# Interface changes in an antibody Fv directed at a cupin type-2 domain-containing protein

The starting design is an antibody Fv whose two chains share the interface with the target, a cupin type-2 domain-containing protein. All structures and outcomes here are computed, with none measured in a laboratory. Numbering is sequential along each chain, rather than by an antibody scheme.

Target: MHENKKNLLDGSIAQYNDTAVPKIPVFAGNDITSEVYYFKPNQVLNAHRHPNGEQIFVFLKGEGKMKLGEHECDVKNGDTVFVPTGEWHEITNGSNEEMVAVQITKINAGAEYRG

Starting design: VH: EVQLQESGPSLVKPSQTLSLTCSVTGDSISNGYWSWIRKFPGNKLEYMGYILDENSALYHPSLKSRISITRDTSKNQYYLQLNSVTTEDTATYYCASLNLDVWGAGTTVTVSS VL: DIVLTQSPATLSVTPGDSVSLSCRASQSISDDLHWYQQKSHESPRLLIKYVKDLESGIPSRFSGSGSGTDFTLSINSVETEDFGMYFCQQRDDPIPTFGGGTKLEIK

In silico complex, binder last:
């Protein structure tokens, strides 16, 4: 139970950095992986895509914007976003508060960032 | 202050299993995530994988079929097991924290008949 | 796979020279790019995290810059203790990869 459960908000895992949005591993299984992102105000997880896998983002704290393909929407704690295979996405914390998002992704999905 | 130290054999024969131990002092291994890295002759570094907990580890795809990283929190140690080694596995093996800000001293392992 | 190509492979300098070491990614990557130093008979040491964030205890003569595919480690006025190997590393993939390294050696 303890090793299969993690609280991503209580500070035991939480990490913030002034220069970049930290990406912290949560779980790594045979079929899926999970990583959590901790955003300070005005930080951006720059546009990228996963060529070989689908992804779900769950927003745990705060609010911001998510660009998915050509569409942009507001996101906040409680929102869940499905990212189709190969779809470009970008997440911005445009607020004055911290934002936390966790993602679950197919194993070996790869990553490609926009130049 | 967290310190890491590798231990294990310096010579392993082809087709055998390479087993290394990393002893961690200065913090509980339950408080972090832990990695194995190796440096080949010719100075190329390879990130072999890391362990999150007893049920979660992630491995370099080229090693996935023959690598295992495990831990023993009661001994404050974590381990590398690499099966079916060949001479191409000759390298200096390092244990390190997940983000590579703390490294062990390294241990050189030669795979030779 | 994201391949990091470091150049030059070897850089021969006199102490006091200022130098720049290149790391080029095979595709555009995030700012999750880091620099390590390894001196002879030592383990690697983290110098710079997230492109430009100097690790605690590292002299201010070290700096980093870049984005996208092109990243640079700069050493202003090389000191004799700086000779050794330098590696860049990306963490965009769940399993990080390293560049091939640049050897900084005395001329």
């Amino acid at each position: 139970m303890h090793e299969n459960k993690k609280n991503l908000l209580d500070g035991s895992i939480a990490q913030y950095n002034d220069t970049a949005v930290p990406k912290i591993p949560v779980f790594a299984g045979n079929d899926i992986t999970s990583e959590v992102y901790y955003f300070k105000p005005n930080q951006v997880l720059n546009a990228h895509r996963h060529p070989n896998g689908e992804q779900i983002f769950v927003f745990l704290k705060g609010e911001g914007k998510m660009k998915l393909g050509e569409h942009e929407c507001d996101v906040k704690n409680g929102d869940t976003v499905f990212v189709p295979t190969g779809e470009w996405h970008e997440i911005t914390n445009g607020s004055n508060e911290e934002m936390v998002a966790v993602q679950i992704t197919k194993i070996n999905a790869g990553a490609e960032y926009r130049g | 202050e967290v310190q890491l130290q590798e231990s294990g054999p310096s010579l392993v024969k082809p087709s055998q299993t390479l087993s290394l131990t990393c002893s961690v002092t200065g913090d509980s291994i339950s408080n972090g995530y832990w990695s194995w890295i190796r440096k080949f002759p010719g100075n190329k570094l390879e990130y072999m994988g890391y362990i999150l907990d007893e049920n979660s580890a992630l491995y370099h795809p080229s090693l996935k079929s023959r690598i295992s990283i495990t831990r023993d929190t009661s001994k404050n140690q974590y381990y590398l097991q690499l099966n079916s080694v060949t001479t191409e596995d000759t390298a200096t093996y390092y244990c390190a924290s997940l983000n590579l800000d703390v490294w062990g001293a390294g241990t050189t392992v030669t795979v030779s008949s | 796979d994201i391949v990091l190509t470091q150049s030059p492979a070897t850089l021969s300098v006199t102490p006091g020279d200022s130098v720049s070491l290149s790391c080029r990614a095979s595709q555009s990557i995030s700012d999750d790019l880091h620099w390590y130093q390894q001196k002879s008979h030592e383990s690697p040491r983290l110098l710079i995290k997230y492109v430009k964030d100097l690790e605690s205890g590292i002299p201010s003569r070290f700096s980093g810059s870049g984005s996208g595919t092109d990243f640079t480690l700069s050493i202003n006025s090389v000191e004799t203790e700086d000779f050794g190997m330098y590696f860049c590393q990306q963490r965009d993939d769940p399993i990080p990869t390293f560049g091939g390294g640049t050897k900084l050696e005395i001329k």

Heavy-chain CDR-H2 lies along the target strand carrying Pro25, Phe27 and Ala28, and heavy-chain Asp53 forms a salt bridge with target Lys6. Light-chain CDR-L2 covers target Asn17, Thr19 and Ala20, while CDR-L1 and CDR-L3 meet the target's C-terminal loop around Tyr113. Each trial is compared with the baseline, the best design up to that point.

## Heavy-chain Leu52Phe/Glu54Leu/Leu58Tyr, light-chain Gln27Met

The predicted effect of these four changes is much weaker binding. Heavy-chain Leu52 and Leu58 originally rest on the target's Pro25–Ala28 strand, and light-chain Gln27 hydrogen-bonds to the backbone of target Ala111. Two aromatic rings may crowd the strand, but the variant cannot be placed reliably, leaving the cause open.

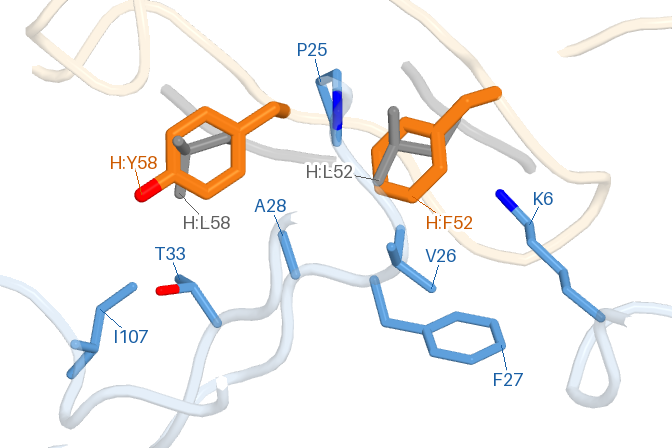
Heavy-chain Leu52Phe/Leu58Tyr near target Pro25, Phe27 and Ala28, with old side chains gray, new ones orange and target residues blue. Each close-up shows one of several predicted models, with close polar atoms joined by dashes; a bond that most other predictions lack is treated as absent in the text.

## Heavy-chain Glu54Pro, light-chain Asp31Pro/Asp53Glu/Pro94His

This combination brings a predicted affinity gain and becomes the baseline. Heavy-chain Pro54 packs against target Glu3, removing a pairing of like charges. The longer light-chain Glu53 hydrogen-bonds to target Thr19 as well as Asn17, light-chain His94 gains a hydrogen bond to target Glu35, and light-chain Pro31 only grazes target Asn46. Relieved repulsion and added polar contacts may both contribute.

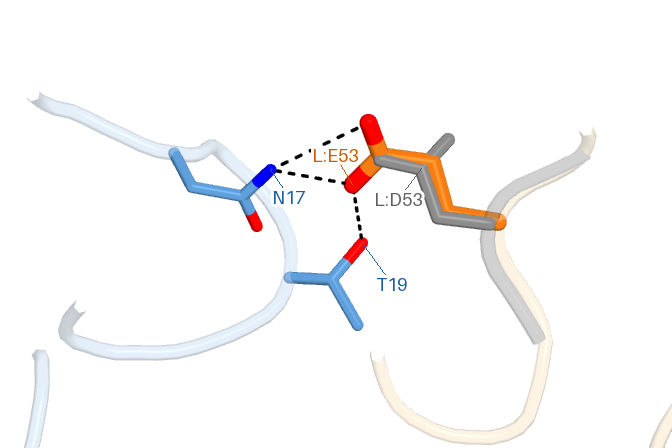
Light-chain Asp53Glu beside target Asn17 and Thr19.

## Heavy-chain Ser30Thr, light-chain Ser28Phe

With this pair, predicted affinity rises, and both changes are carried forward. Light-chain position 28 trades a hydrogen bond to the backbone of target Gly115 for ring packing across Tyr113, Arg114 and Gly115. This broader cover is the likelier explanation, since heavy-chain position 30 makes no lasting contact as either residue.

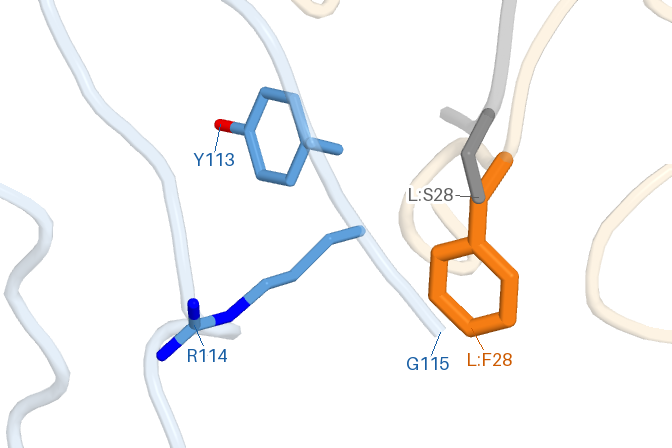
Light-chain Ser28Phe beside target Tyr113, Arg114 and Gly115.

## Heavy-chain Asn99Gln, light-chain Ile95Leu

Modelled affinity after these two changes is reduced. Heavy-chain Gln99 brushes target Gln15, as asparagine does, and also Ile24, while light-chain position 95 stays out of contact. Elsewhere, heavy-chain Tyr33 loses its hydrogen bond to target Lys6. The changed residues' own contacts do not explain the decline.

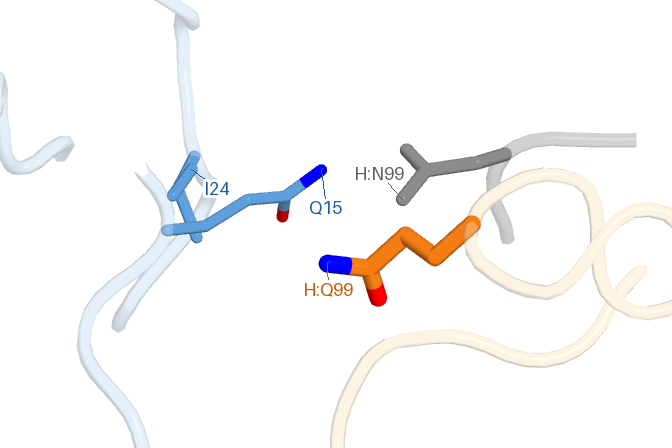
Heavy-chain Asn99Gln near target Gln15 and Ile24.

## Heavy-chain Asp53Met, light-chain Ser30Met

For this binder, the two methionines are predicted to hinder binding greatly. Heavy-chain Met53 packs against target Glu3, Asn4 and Phe27 but gives up the Lys6 salt bridge. Light-chain Met30 extends to target Leu45 and His48 but forfeits a hydrogen bond to Lys23. The added packing apparently cannot replace these polar interactions.

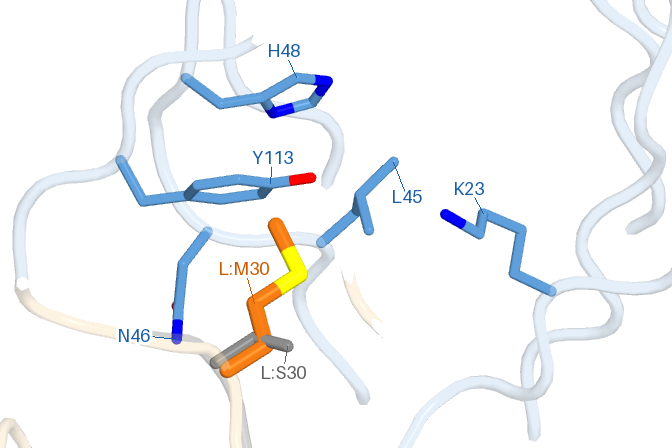
Light-chain Ser30Met among target Lys23, Leu45, Asn46, His48 and Tyr113.

## Heavy-chain Pro54Lys, light-chain Tyr50Thr/Glu53Lys

This variant is expected to bind far more weakly than the baseline, and its orientation is unresolved. Heavy-chain Lys54 replaces the proline against target Glu3. In the light chain, threonine probably cannot match the reach of Tyr50 over target Asn17, Thr19 and Ala20, and lysine cannot accept hydrogen bonds as Glu53 can.

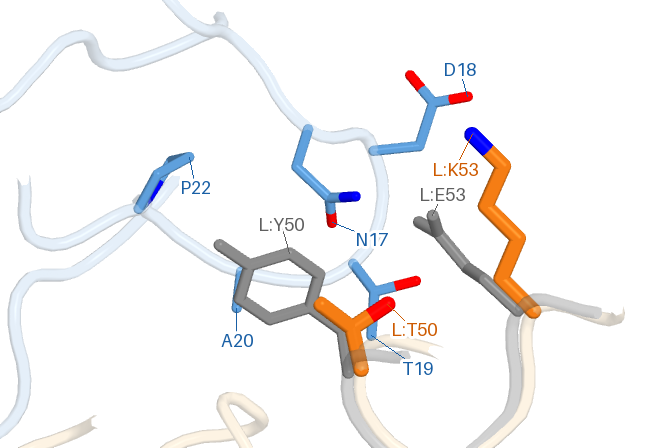
Light-chain Tyr50Thr/Glu53Lys, laid onto the earlier design's pose, near target Asn17, Thr19 and Ala20.

## Heavy-chain Asn55Gly/Asn99Gln, light-chain Arg91Trp

The predicted effect of these three changes is stronger binding, and they enter the baseline. Light-chain Trp91 gives up arginine's hydrogen bond to the backbone of target Lys23 but packs against both Lys23 and Pro25, whose aliphatic carbons suit a broad ring. Heavy-chain Gly55 sheds only marginal contacts. Heavy-chain Gln99, earlier part of an unfavorable pair, now packs against target Gln15. No change is isolated here.

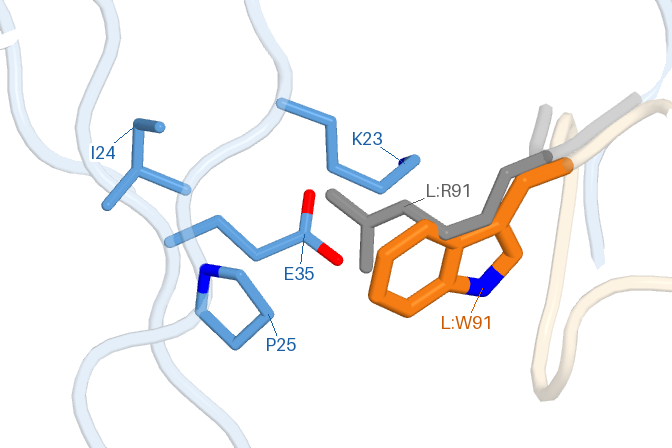
Light-chain Arg91Trp beside target Lys23 and Pro25.

## Heavy-chain Leu52Arg, light-chain Tyr50Thr/Asp92Ser

This set brings a large predicted affinity loss, with no dependable binding geometry. Arginine brings charge to where heavy-chain Leu52 meets the nonpolar target residues Pro25, Phe27 and Ala28. The light chain again loses the Tyr50 ring, along with Asp92, which rests on target Tyr113. Any of these could be responsible.

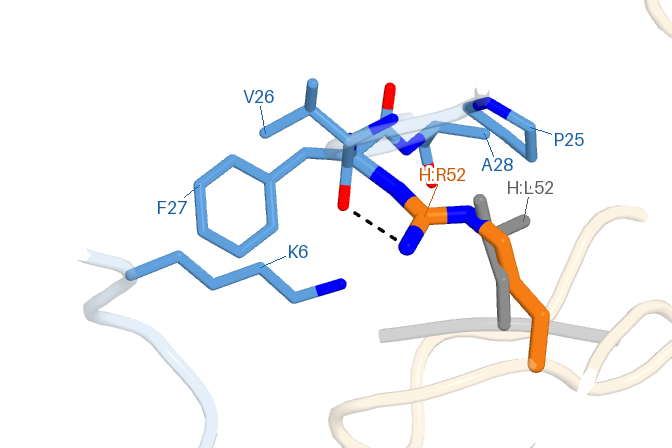
Heavy-chain Leu52Arg near target Pro25, Phe27 and Ala28.

## Heavy-chain Tyr33Asn/Leu52Ile, light-chain Tyr50Leu

With these three changes, predicted affinity falls far below the baseline. Heavy-chain Asn33 scarcely reaches target Pro25, against which tyrosine packs, and heavy-chain Ile52 exchanges target Phe27 for Val26. Light-chain Leu50 keeps most of tyrosine's contacts but misses target Pro22. Shape and reach therefore seem to matter beyond hydrophobicity.

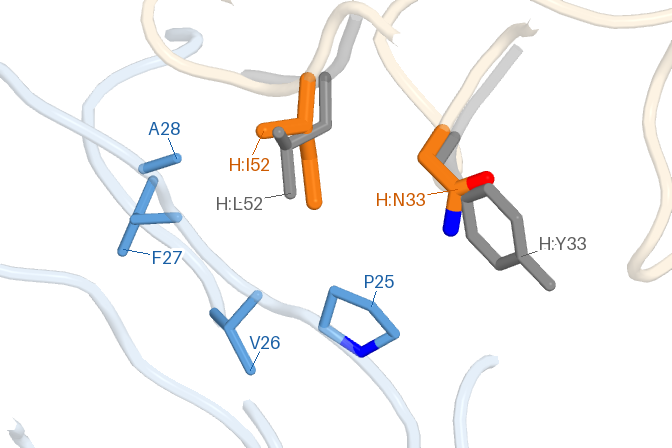
Heavy-chain Tyr33Asn/Leu52Ile along target Pro25, Val26, Phe27 and Ala28.

## Light-chain Ile29Val/Trp91Arg

Computed affinity after this pair is reduced. The restored light-chain Arg91 makes no stable contact where tryptophan covers target Lys23 and Pro25, and light-chain Val29 loses a faint touch on target Tyr113. The result supports a role for the tryptophan, although the valine may share responsibility.

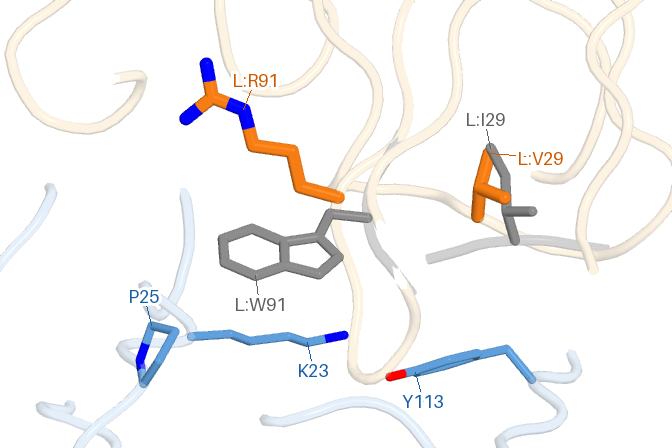
Light-chain Ile29Val/Trp91Arg near target Lys23, Pro25 and Tyr113.

## Heavy-chain Asp53Met/Pro54His, light-chain Phe28Tyr

These changes are predicted to hinder binding severely. Heavy-chain Met53 again lacks the salt bridge to target Lys6 and also loses a backbone hydrogen bond with Ala28. Heavy-chain His54 adds contacts with target Glu3 and Ala28, and light-chain Tyr28 keeps phenylalanine's partners, so suspicion falls mainly on the methionine.

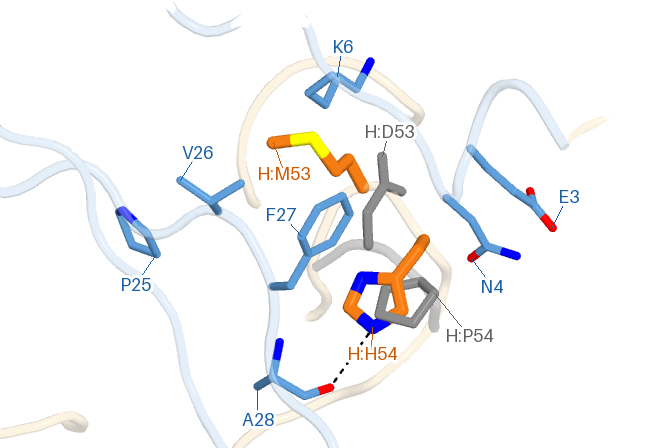
Heavy-chain Asp53Met/Pro54His near target Glu3, Lys6, Phe27 and Ala28.

## Light-chain Phe28Trp/Asp32Asn/Asp93Asn

This variant is expected to bind much more weakly than the baseline. Light-chain Trp28 retains the C-terminal contacts and adds target Asn46. Light-chain Asn32 remains at the margin of target Lys23, while light-chain Asn93 keeps target Ala111 but loses Gly110. These small shifts hardly explain the drop, though removing two negative charges, one near a lysine, may contribute.

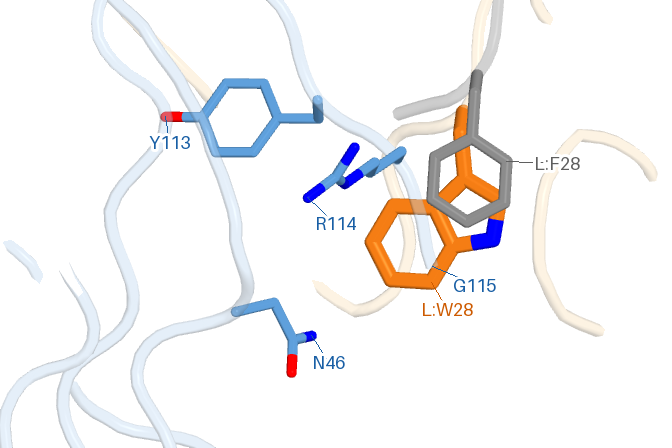
Light-chain Phe28Trp beside target Asn46, Tyr113, Arg114 and Gly115.

## Heavy-chain Gln99Leu, light-chain Ser30Thr/Trp91Tyr

The predicted effect of this set is weaker binding. Light-chain Tyr91 preserves packing on target Lys23 and Pro25, and light-chain Thr30 adds target Asn46. Heavy-chain Leu99, however, only skims target Gln15, where glutamine packs. That looser fit or the smaller ring at light-chain position 91 may account for the decline.

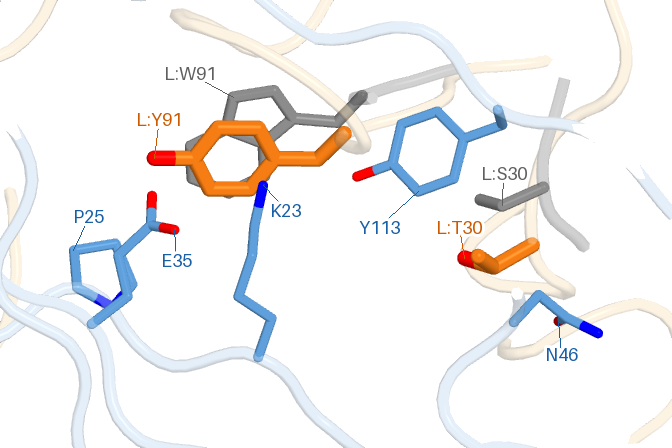
Light-chain Ser30Thr/Trp91Tyr near target Lys23, Pro25, Asn46 and Tyr113.

## Heavy-chain Tyr50Ala, light-chain Phe28Met/Ser30Ala

This combination brings a large computed affinity loss. Light-chain Met28 keeps target Tyr113 and Arg114 but misses Gly115, and light-chain Ala30 still meets Tyr113. Heavy-chain Tyr50 has no persistent target contact in the baseline, so its ring may instead support neighboring loops. Contacts alone leave the size of the effect unexplained.

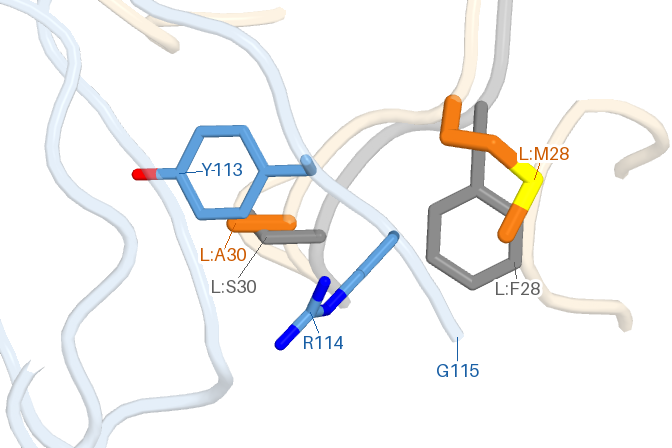
Light-chain Phe28Met/Ser30Ala beside target Tyr113, Arg114 and Gly115.

## Heavy-chain Asp53Asn/Ser56Gly/Gln99Asn, light-chain Asp93Gly

With these four changes, predicted affinity is lowered. Heavy-chain Asn53 hydrogen-bonds to the backbone of target Glu3 but, being neutral, forms no salt bridge with Lys6. Heavy-chain Gly56 still bonds to target Ala28 through its backbone. The shorter heavy-chain Asn99 leaves target Gln15, and light-chain Gly93 leaves target Gly110 and Ala111, so several losses may add up.

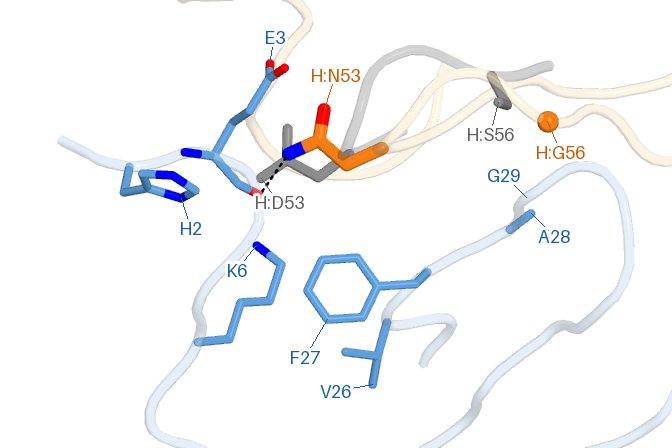
Heavy-chain Asp53Asn/Ser56Gly near target Glu3, Lys6, Phe27 and Ala28.

## Heavy-chain Asp53Ala/Ser56Gly, light-chain Ser30Ala

Modelled affinity after these changes is reduced. Heavy-chain Ala53 and Gly56 both make backbone hydrogen bonds with target Ala28, but the Lys6 salt bridge disappears. Light-chain Ala30 slips off target Tyr113. Holding the strand's backbone appears insufficient to offset these losses.

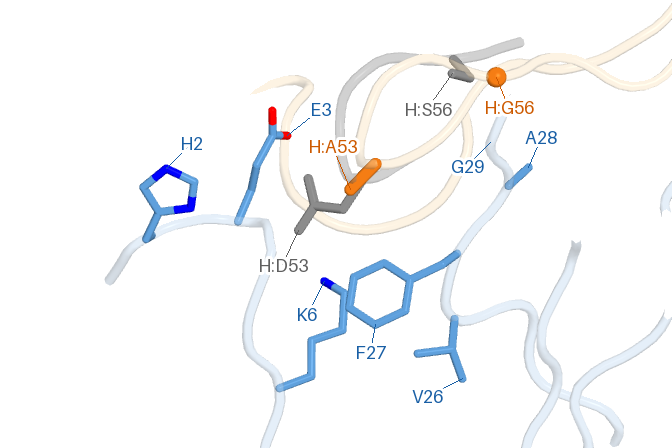
Heavy-chain Asp53Ala/Ser56Gly near target Glu3, Lys6, Phe27 and Ala28.

## Light-chain Glu53Leu/Asp93Ile

For this binder, the pair is predicted to hinder binding markedly. Light-chain Leu53 cannot make glutamate's hydrogen bonds to target Asn17 and Thr19 and hardly meets either residue. Light-chain Ile93 loses aspartate's packing on target Gly110 and Ala111. Both sites seem poorly suited to these nonpolar replacements.

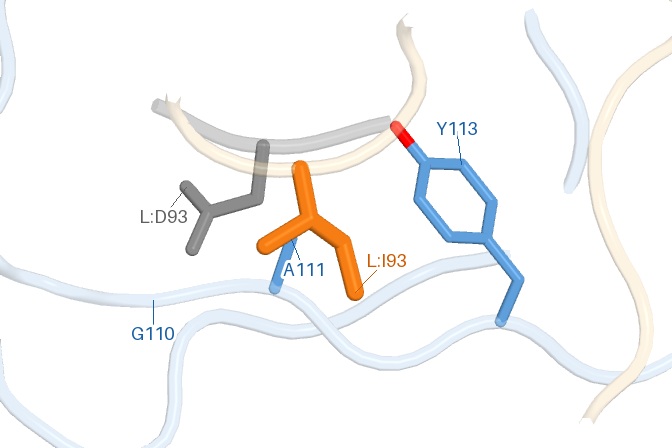
Light-chain Asp93Ile near target Gly110, Ala111 and Tyr113.

## Heavy-chain Asp53Asn, light-chain Phe28Ser

This variant is expected to bind more weakly than the baseline. Heavy-chain Asn53 keeps target Glu3, Phe27 and Ala28 but loses Lys6, and light-chain Ser28 makes only glancing contact with target Tyr113, Arg114 and Gly115. The missing salt bridge and the missing ring are both plausible causes.

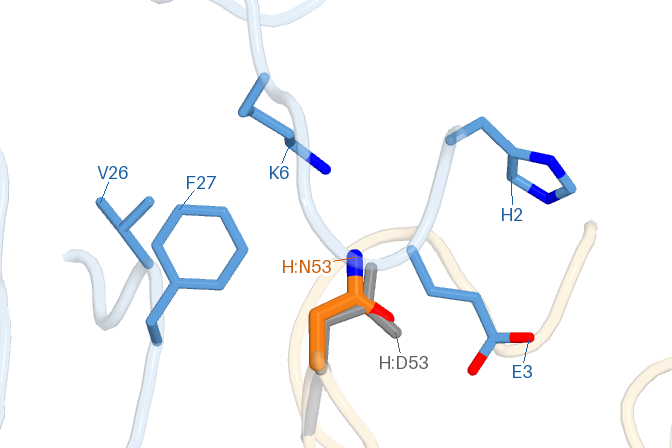
Heavy-chain Asp53Asn near target Glu3, Lys6 and Phe27.

## The resulting design and the target's preferences

The best design carries heavy-chain Ser30Thr/Glu54Pro/Asn55Gly/Asn99Gln and light-chain Ser28Phe/Asp31Pro/Asp53Glu/Arg91Trp/Pro94His. It is predicted to bind far better than the start, through a confidently modelled interface.

Final design: VH: EVQLQESGPSLVKPSQTLSLTCSVTGDSITNGYWSWIRKFPGNKLEYMGYILDPGSALYHPSLKSRISITRDTSKNQYYLQLNSVTTEDTATYYCASLQLDVWGAGTTVTVSS VL: DIVLTQSPATLSVTPGDSVSLSCRASQFISPDLHWYQQKSHESPRLLIKYVKELESGIPSRFSGSGSGTDFTLSINSVETEDFGMYFCQQWDDHIPTFGGGTKLEIK

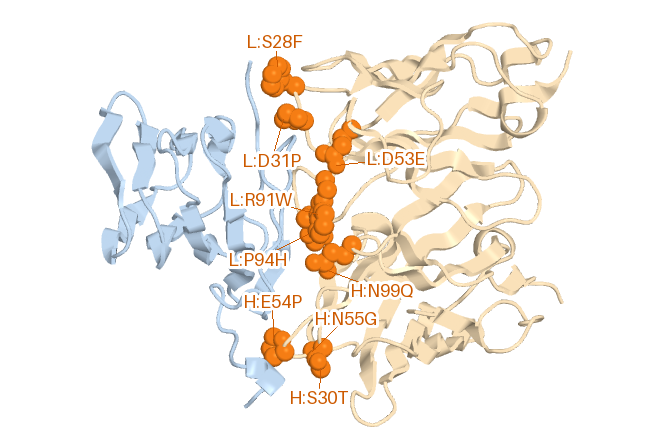
The whole final complex, with the target pale blue, the binder pale orange and side chains that differ from the start as orange spheres.

Because the changes come in groups, the preferences at individual positions remain inferences. In the heavy chain, the predictions favor nonpolar cover of the target's Pro25–Ala28 strand by Tyr33, Leu52 and Pro54, with Gln99 against target Gln15. They also favor complementary charges: heavy-chain Asp53 pairs with target Lys6, and framework Arg71 of the same chain pairs with target Glu3. Every variant lacking that aspartate fares worse, most sharply those with methionine.

In the light chain, the predictions favor well-fitted aromatic rings: Phe28 over target Tyr113–Gly115, Tyr50 over target Asn17, Thr19, Ala20 and Pro22, and Trp91 over target Lys23 and Pro25. Beside these, they favor light-chain Glu53 for hydrogen bonding to target Asn17 and Thr19, and light-chain Asp93 against target Gly110 and Ala111. They argue against an acid at heavy-chain position 54 facing target Glu3, against bulk or charge at heavy-chain position 52, against shrinking the aromatic side chains, and against exchanging established polar contacts for extra hydrophobic packing.